Mutating a nanobody against the MG337 homolog of Mycoplasma pneumoniae

The target, the uncharacterized protein MG337 homolog: MDRKIREQIIAIYSNLQHKQDLTQFAHCLTTKADDNCEDFFNLGLQFQNNQLTALGFNGEGCIISTIASELTLSALEGKTIKEAIVLLEQFMEAVQTGSLSTPLPQALQLLWDFQIDQKRLNCLLLTPQNLLQWLKDFSH

The starting binder, a 116-residue nanobody: QLQLVESGGGLVQAGGSLRLSCTASGSTGAMGWFRQGPGKEREFVAVIFIGDGETYYVDSVKGRFTISRDNAKNTLYLQMNSLKSEDTAVYYCAASRKAWHPFSYWGKGTRVTVSS

This is the structural model for those sequences.
Amino acid sequence: MDRKIREQIIAIYSNLQHKQDLTQFAHCLTTKADDNCEDFFNLGLQFQNNQLTALGFNGEGCIISTIASELTLSALEGKTIKEAIVLLEQFMEAVQTGSLSTPLPQALQLLWDFQIDQKRLNCLLLTPQNLLQWLKDFSH
Amino acid sequence: QLQLVESGGGLVQAGGSLRLSCTASGSTGAMGWFRQGPGKEREFVAVIFIGDGETYYVDSVKGRFTISRDNAKNTLYLQMNSLKSEDTAVYYCAASRKAWHPFSYWGKGTRVTVSS
């Protein structure tokens, strides 16, 4: 991993904007652990007029899953549920195929640009995957 | 069970220096220092990756703090120079078994108070 990329990752990790207590959030979920990533996060969501007006997280994870949570929530702020689902699907497809066909919002574009190792993809996608599933279930 | 024991905290005047130590009971992939100031959330201070020896710091301590490790003693250090009142906190040693894995092991903390 390039030194400048490591520095950017550590800078984000050292100044998490969305890590907080979740007691004020109307909706909360806990990410489901899988065999290759035992990290877990609690995610909080606030909606108004079908828009994500606030997002937060807490819990414990590796640096990669923590910055992925931070940047994912940052990218979804202000989006509608439908927009958030589309963005999460685009990001997850790009990561899994190794190819990005359309630009992402700044925070997700930054996360994509880090070129996270294939063996860390489960941690990278932990929050995006769980959030995508929750939003799909919530909107039905 | 990896155990971490910190020492070296205390009271120091602004502009002074202090060195923290942390002894680990087993092998580690990364070790770091975190701190929690009065009324604040715990924040990252510095990390060392054991495999390549690379170090990283939060911006507020760059040039003043140095993280290092004695591999033979399995001991982590934080040399703190040019201390400021905002450095007052409980300092925690943390470790992971492998680089980039969660910091799952934590010491009980050592208090640093910087007086003006």
């Amino acid at each position: 991993m390039d030194r400048k990329i490591r520095e950017q990752i550590i800078a984000i990790y050292s100044n998490l904007q969305h890590k907080q207590d979740l007691t004020q959030f109307a909706h909360c979920l806990t990410t489901k652990a899988d065999d290759n990533c035992e990290d877990f996060f609690n995610l909080g969501l606030q909606f108004q007029n079908n828009q994500l007006t606030a997002l937060g997280f807490n819990g414990e994870g590796c640096i990669i899953s923590t910055i992925a949570s931070e940047l994912t929530l940052s990218a979804l702020e202000g989006k509608t549920i439908k927009e958030a689902i589309v963005l999460l699907e685009q990001f997850m497809e790009a990561v899994q195929t190794g190819s990005l066909s359309t630009p992402l919002p700044q925070a997700l574009q930054l996360l994509w640009d880090f070129q996270i190792d294939q063996k860390r993809l489960n941690c990278l996608l932990l929050t995006p995957q769980n959030l995508l599933q929750w939003l799909k279930d919530f909107s039905h | 069970q990896l155990q971490l024991v910190e020492s070296g905290g205390g009271l120091v005047q602004a502009g002074g220096s202090l060195r923290l130590s942390c002894t680990a009971s087993g092998s580690t992939g990364a070790m770091g220092w975190f701190r929690q100031g009065p009324g604040k959330e715990r924040e990252f201070v510095a990390v060392i990756f054991i495999g390549d020896g690379e170090t990283y710091y939060v911006d507020s301590v760059k040039g003043r703090f140095t993280i290092s490790r004695d591999n033979a003693k399995n001991t982590l250090y934080l040399q703190m120079n040019s201390l400021k009142s905002e450095d007052t906190a409980v300092y925690y040693c943390a470790a992971s078994r492998k680089a980039w894995h969660p910091f799952s092991y934590w010491g009980k903390g050592t208090r640093v108070t910087v007086s003006s």

The site combines a helical face of the target (R3, R6, E7, I9, I10, A11, Y13 and S14) with M1, the stretch from E60 to I64, and R120. Numbering is sequential along each chain and follows no antibody scheme. At the start, binder F34, F44, Y56 and V58 lie against the helix, while binder D52 and E54 pair with its arginines. Binder W100, H101 and P102 cover the area around target G61, C62, I63 and R120.

Structures and binding changes alike come from computational prediction, and none is measured. Each round mutates the parent sequence, meaning the best design so far, and is judged against it.

1. The first round makes W100Y+H101S. Binder W100 nestles among target M1, R6, I9 and I63, and both its backbone and binder H101 hydrogen-bond to target R120. The short version for W100Y+H101S: binding is predicted to be far worse. The variant cannot be placed reliably on the target. A smaller ring or a lost hydrogen bond could be responsible, but this pair does not separate the two.

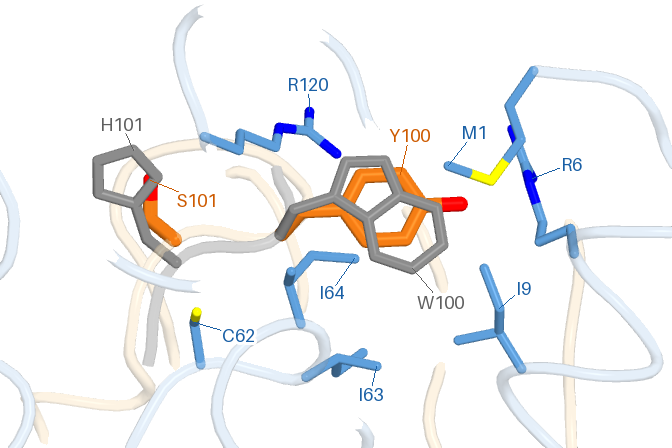
W100Y+H101S near target M1, R6, I9, I63 and R120, with old side chains gray, new ones orange and target residues blue. Throughout, dashed lines are the polar contacts of just the one model drawn; the text counts only contacts that most of the models share.

2. S104K puts a lysine where the binder's serine has no lasting contact with the target. If S104K is tested, it is expected to come out behind the parent sequence. The lysine hydrogen-bonds to the backbone of target N36, and binder F49 and W100 add contacts on the helix, but binder P102 leaves target G61. That shift may cost more than the additions return.

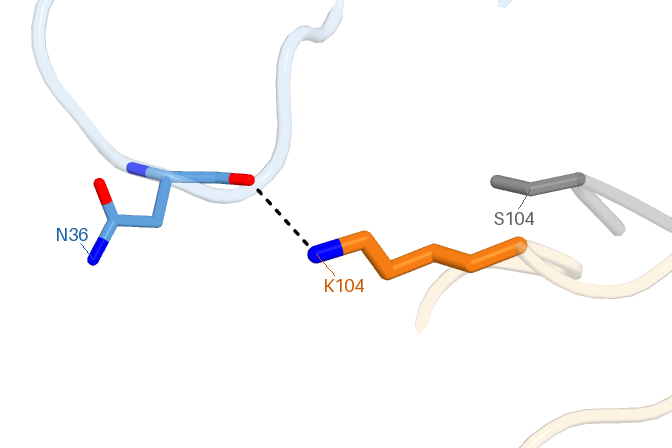
S104K with target N36.

3. H101E replaces the histidine that hydrogen-bonds to target R120 with an acid. Predicted binding verdict, H101E in the binder: worsened. No dependable bound structure emerges. Glutamate looks like a natural partner for arginine, but target E38 and E60 also lie near this binder loop and may make a negative charge unwelcome.

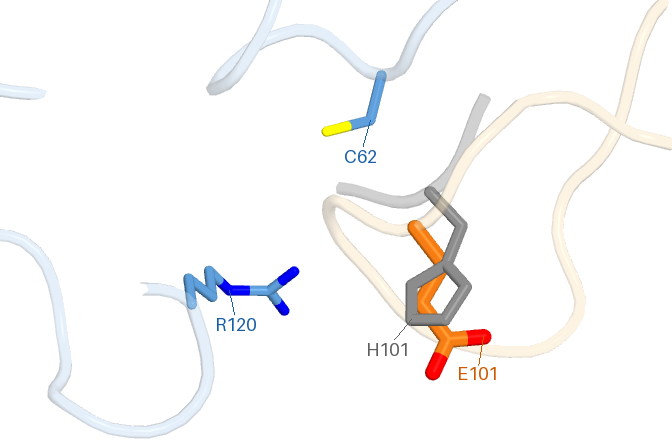
H101E with target C62 and R120.

4. Y56D+F103I changes two aromatic residues. Binder Y56 rests on target R6, E7 and I10, while binder F103 only grazes target Y13 and I63. According to the structural model, Y56D+F103I greatly decreases binding to the target. The new contacts are uncertain. Aspartate would plausibly cover I10 poorly and repel E7, though the share due to each mutation is unknown.

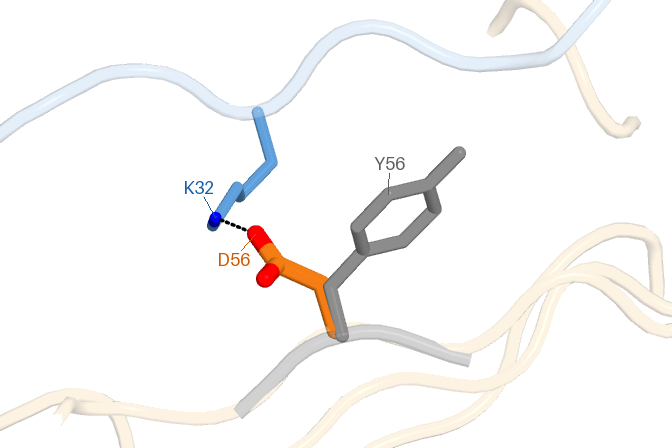
Y56D with target K32, the old binder laid onto the new pose.

5. E54Y puts a ring in place of the glutamate that forms salt bridges with target R3 and R6. Incorporating E54Y is predicted to leave affinity about the same. The tyrosine lies against R6, and nearby binder aromatics rearrange their contacts along the helix. New packing seems to offset the lost charge pairs, and the parent sequence is kept.

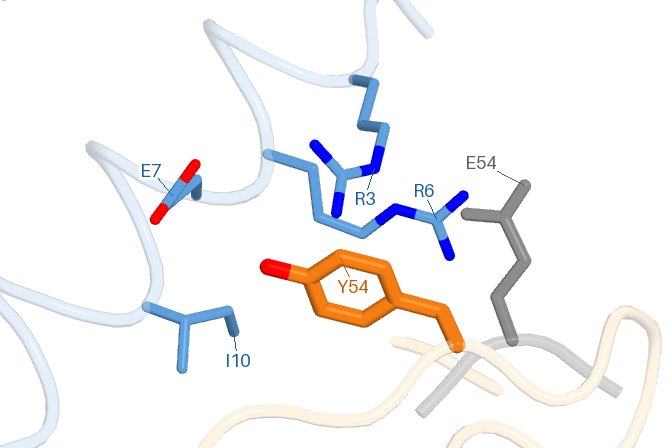
E54Y with target R3, R6, E7 and I10.

6. W100Y now comes alone, shrinking the ring that sits among target M1, R6, I9 and I63. The short version for W100Y: much weaker predicted binding. The model finds no convincing placement, so this mutation is enough to produce a loss like that of round 1. The broad indole of tryptophan probably fills this largely nonpolar patch better than a single ring can.

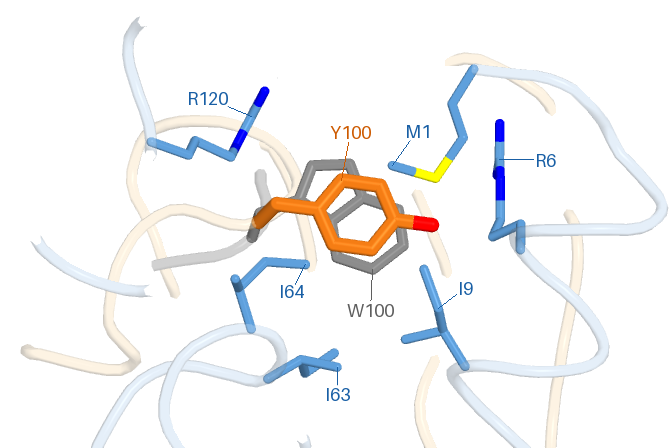
W100Y with target M1, R6, I9, I63, I64 and R120.

7. P102L replaces the proline lying against target G61 and C62. If P102L is tested, the prediction is that it trails the parent sequence. Leucine touches target E38, E60 and G61, while binder W100 loses target M1. Proline may hold the loop in a useful shape, and two acids make poor company for a greasy side chain.

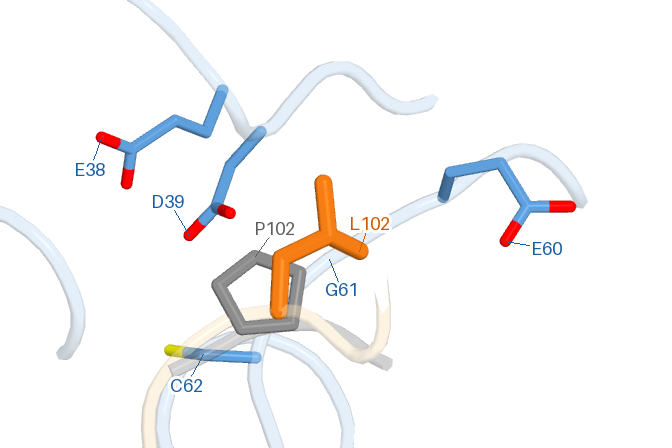
P102L with target E38, D39, E60, G61 and C62.

8. H101G+S104K removes the side chain that hydrogen-bonds to target R120 and again swaps the unengaged serine for lysine. Computed binding verdict, H101G+S104K in the binder: improved. Glycine only brushes target C62 and I63, but the lysine now forms a salt bridge with target E38. Since S104K alone falls behind, glycine may free the loop to aim the lysine differently, or may help in its own right; it is not tried alone. Both mutations enter the parent sequence.

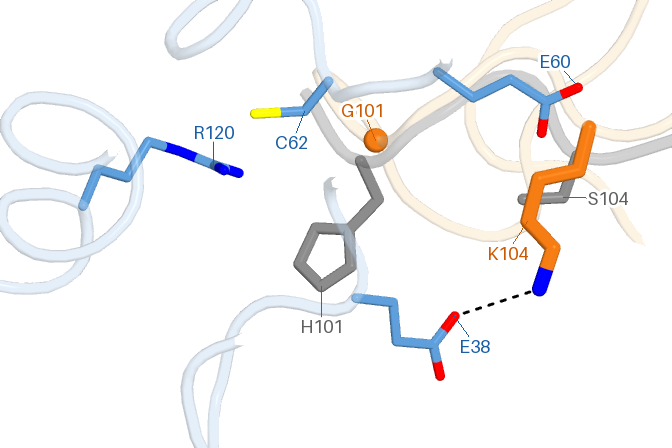
H101G+S104K with target E38, E60, C62 and R120.

9. K98G strips away a binder side chain that has no consistent partner on the target. According to the structural model, K98G increases binding. Glycine has no partner either, but binder F49 gains target R6, binder W100 gains target I64, and binder K62 pairs with target E7. The effect is presumably indirect, perhaps through a loop that settles more easily. K98G is carried forward.

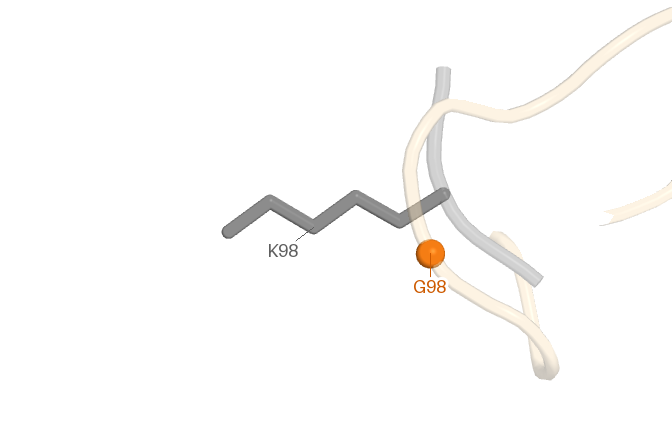
K98G, with no target residue close enough to draw.

10. E54Q+Y56D alters binder E54, now paired only with target R3, and binder Y56, which spans target R3, R6, E7 and I10. Incorporating E54Q+Y56D is expected to reduce affinity sharply. The bound arrangement is too uncertain to read. Both variants containing Y56D fare badly, which casts suspicion on it, although each carries a second mutation.

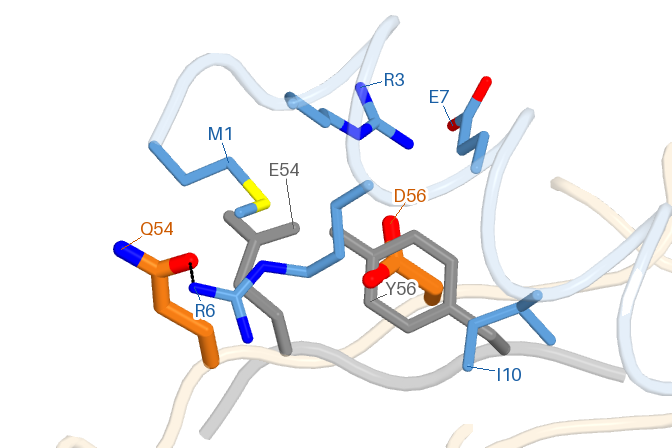
E54Q+Y56D with target M1, R3, R6, E7 and I10.

11. W100Y returns in the remodelled loop, where the tryptophan touches target M1, R6, I9, I63, I64 and R120 and shares a backbone hydrogen bond with I63. The short version for W100Y: worse predicted binding. Tyrosine keeps that bond and adds one to R6, but gives up I9 and I64, and binder K104 loses target E38. The drop is milder than in round 6, yet a polar contact apparently cannot replace the larger ring's packing.

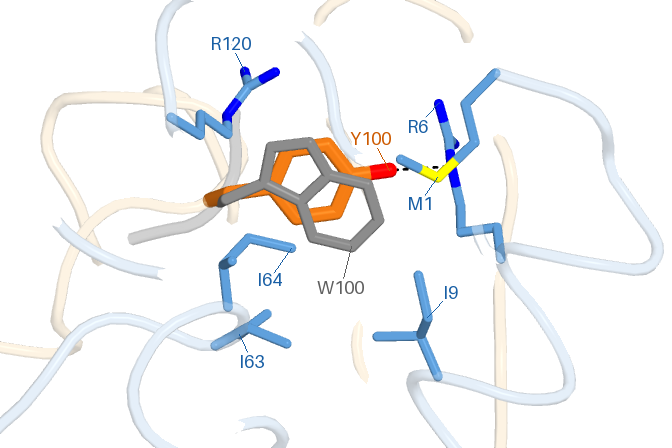
W100Y with target M1, R6, I9, I63, I64 and R120.

12. F49Q+D52E changes two partners of target R6: binder F49 leans on it and on target I10, and binder D52 forms a salt bridge with it. If F49Q+D52E is tested, it is expected to come out far behind the parent sequence. No reliable complex is found. Glutamine sacrifices a nonpolar ring and glutamate moves the charge outward, and either could spoil the fit.

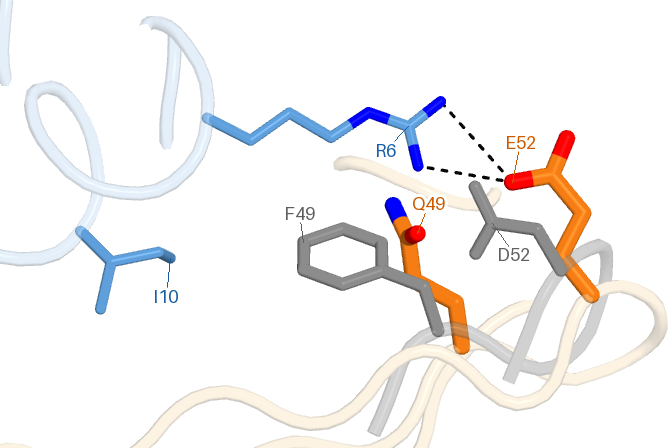
F49Q+D52E with target R6 and I10.

13. D52L+W100V replaces the acid paired with target R6 and the tryptophan reaching from the target helix to I63 and R120. Modelled binding verdict, D52L+W100V in the binder: greatly worsened. The binder's position is left in doubt. Leucine cannot form a salt bridge and valine is much smaller than tryptophan, so both may contribute.

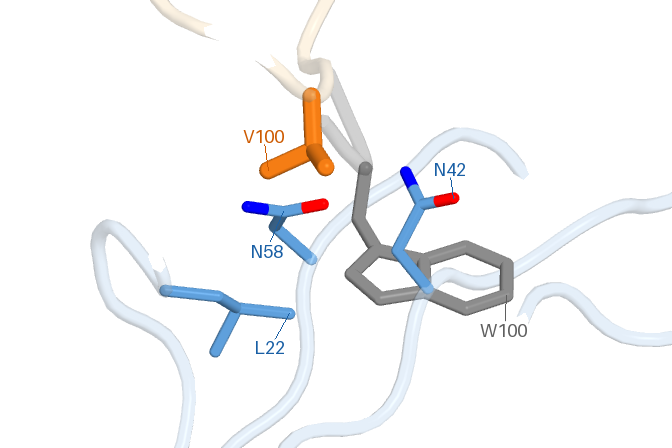
W100V with target L22, N42 and N58, the old binder laid onto the new pose.

14. F49Y adds a hydroxyl to the ring resting on target R6 and I10. According to the structural model, F49Y strongly decreases binding. Tyrosine retains R6 but loses I10. Elsewhere, binder R42 gains a salt bridge with target E60, while binder K62 loses its own with target E7. The likely lesson is that this snug, nonpolar spot accommodates a hydroxyl poorly.

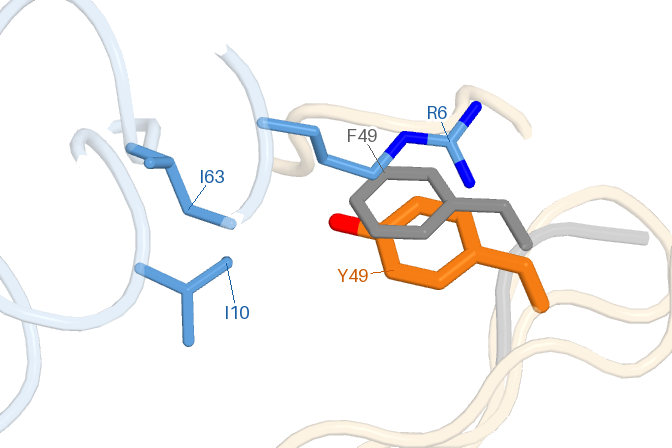
F49Y with target R6, I10 and I63.

15. E54W exchanges the glutamate paired with target R3 for tryptophan. Incorporating E54W is predicted to boost affinity. The indole spreads over target R6, E7 and I10, and binder Y56 trades target R6 for A11. Tyrosine here, in an earlier parent sequence, reaches only R6 and breaks even, so wider coverage of the helix may be what outweighs the lost charge pairing. E54W joins the parent sequence.

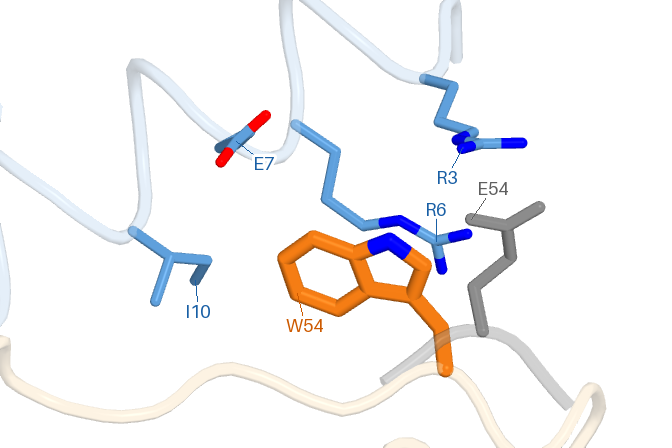
E54W with target R3, R6, E7 and I10.

16. W100S+G101L moves bulk one place along the loop. Binder W100 contacts target M1, R6, I9, I10, I63 and R120, while binder G101 skims target C62 and I63. The short version for W100S+G101L: far poorer binding is expected. The model offers no trustworthy contacts. Serine probably leaves the tryptophan's patch empty, and leucine may also crowd the loop.

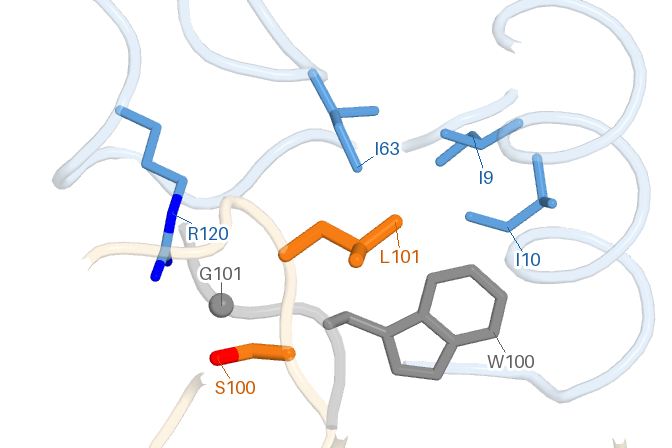
W100S+G101L with target I9, I10, I63 and R120, the old binder laid onto the new pose.

17. Y56I puts a branched side chain where tyrosine covers target E7, I10 and A11. If Y56I is tested, it is predicted to finish far behind the parent sequence. Although no clear bound structure results, this single mutation shows that the position matters in itself. Nonpolar character seems insufficient without the reach or flat face of tyrosine.

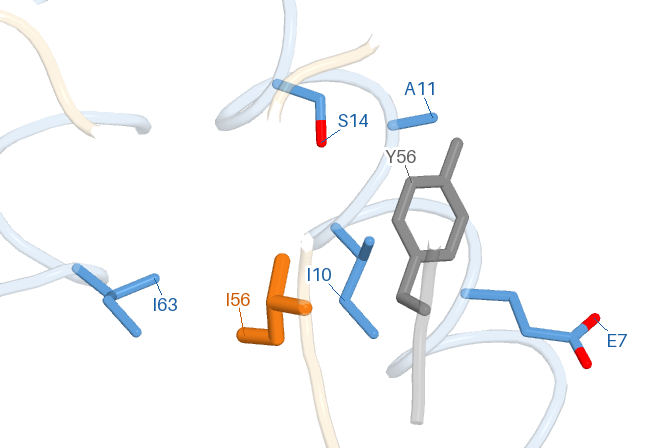
Y56I with target E7, I10, A11, S14 and I63.

18. G98N restores a side chain at a binder position with no stable target contact. Predicted binding verdict, G98N in the binder: steady. Asparagine also stays off the target, and binder P102 loses target G61. The gain in round 9 may therefore owe more to removing lysine than to glycine's flexibility. The parent sequence keeps G98.

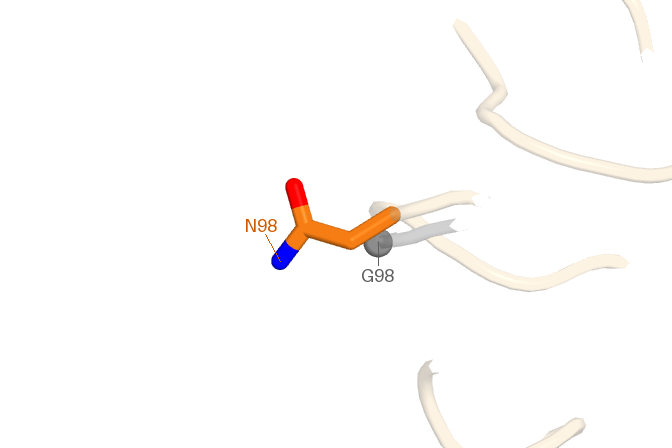
G98N, with no target residue close enough to draw.

19. S96A removes the hydroxyl from a binder serine that makes no regular contact with the target. According to the structural model, S96A decreases binding. Alanine makes none either, but binder W100 loses target R120 and its backbone hydrogen bond with target I63. Gains elsewhere, including binder F34 on target Y13, apparently do not compensate. The serine may support the loop from within the binder.

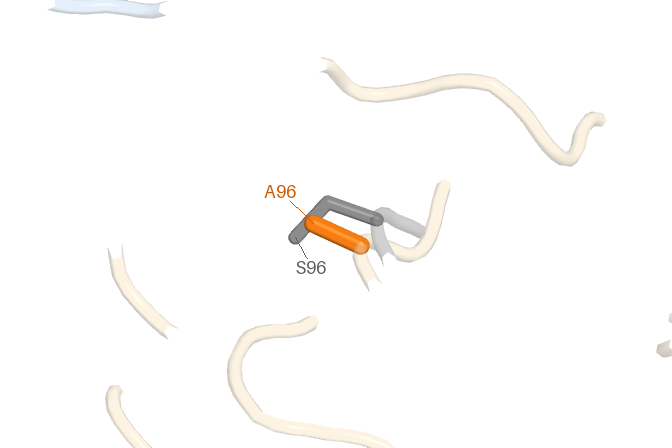
S96A, with no target residue close enough to draw.

The best design overall is the one from round 15, E54W+K98G+H101G+S104K. It is predicted to bind far better than the start, and its interface is modelled with confidence.

Its sequence: QLQLVESGGGLVQAGGSLRLSCTASGSTGAMGWFRQGPGKEREFVAVIFIGDGWTYYVDSVKGRFTISRDNAKNTLYLQMNSLKSEDTAVYYCAASRGAWGPFKYWGKGTRVTVSS

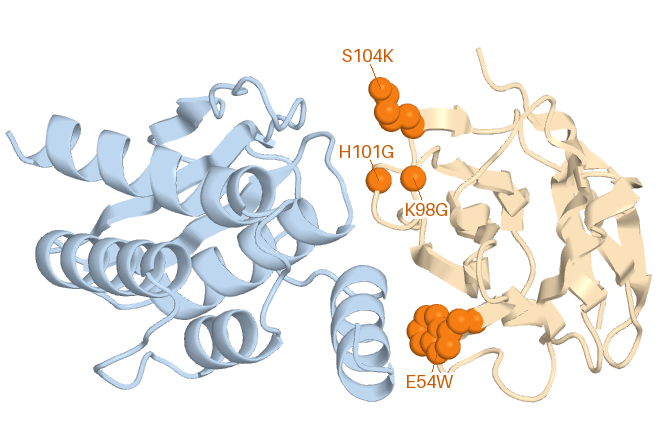
The final complex, with the target pale blue, the binder pale orange and side chains that differ from the start as orange spheres.

For this target, the predictions favor a binder that covers the helix with aromatic side chains. Binder F49, W54 and Y56 gather around target I10, binder F44 and F103 meet target Y13, and binder D52 supplies a salt bridge to target R6. The choice of ring matters: phenylalanine is preferred at 49, tryptophan at 54 and tyrosine at 56. Binder W100 links the helix to target I63 and R120, and every variant lacking it falls behind.

In the binder loop around that tryptophan, the predictions favor proline at 102 against target G61 and C62, serine at 96, and glycine or asparagine over lysine at 98. They also favor glycine at 101 together with lysine at 104, although the lysine's salt bridge is not among the final contacts. They argue against a smaller residue at 100, a hydroxyl at 49, loss of the ring at 56 and an acid at 101, and against assuming that a residue is free to change because it does not touch the target.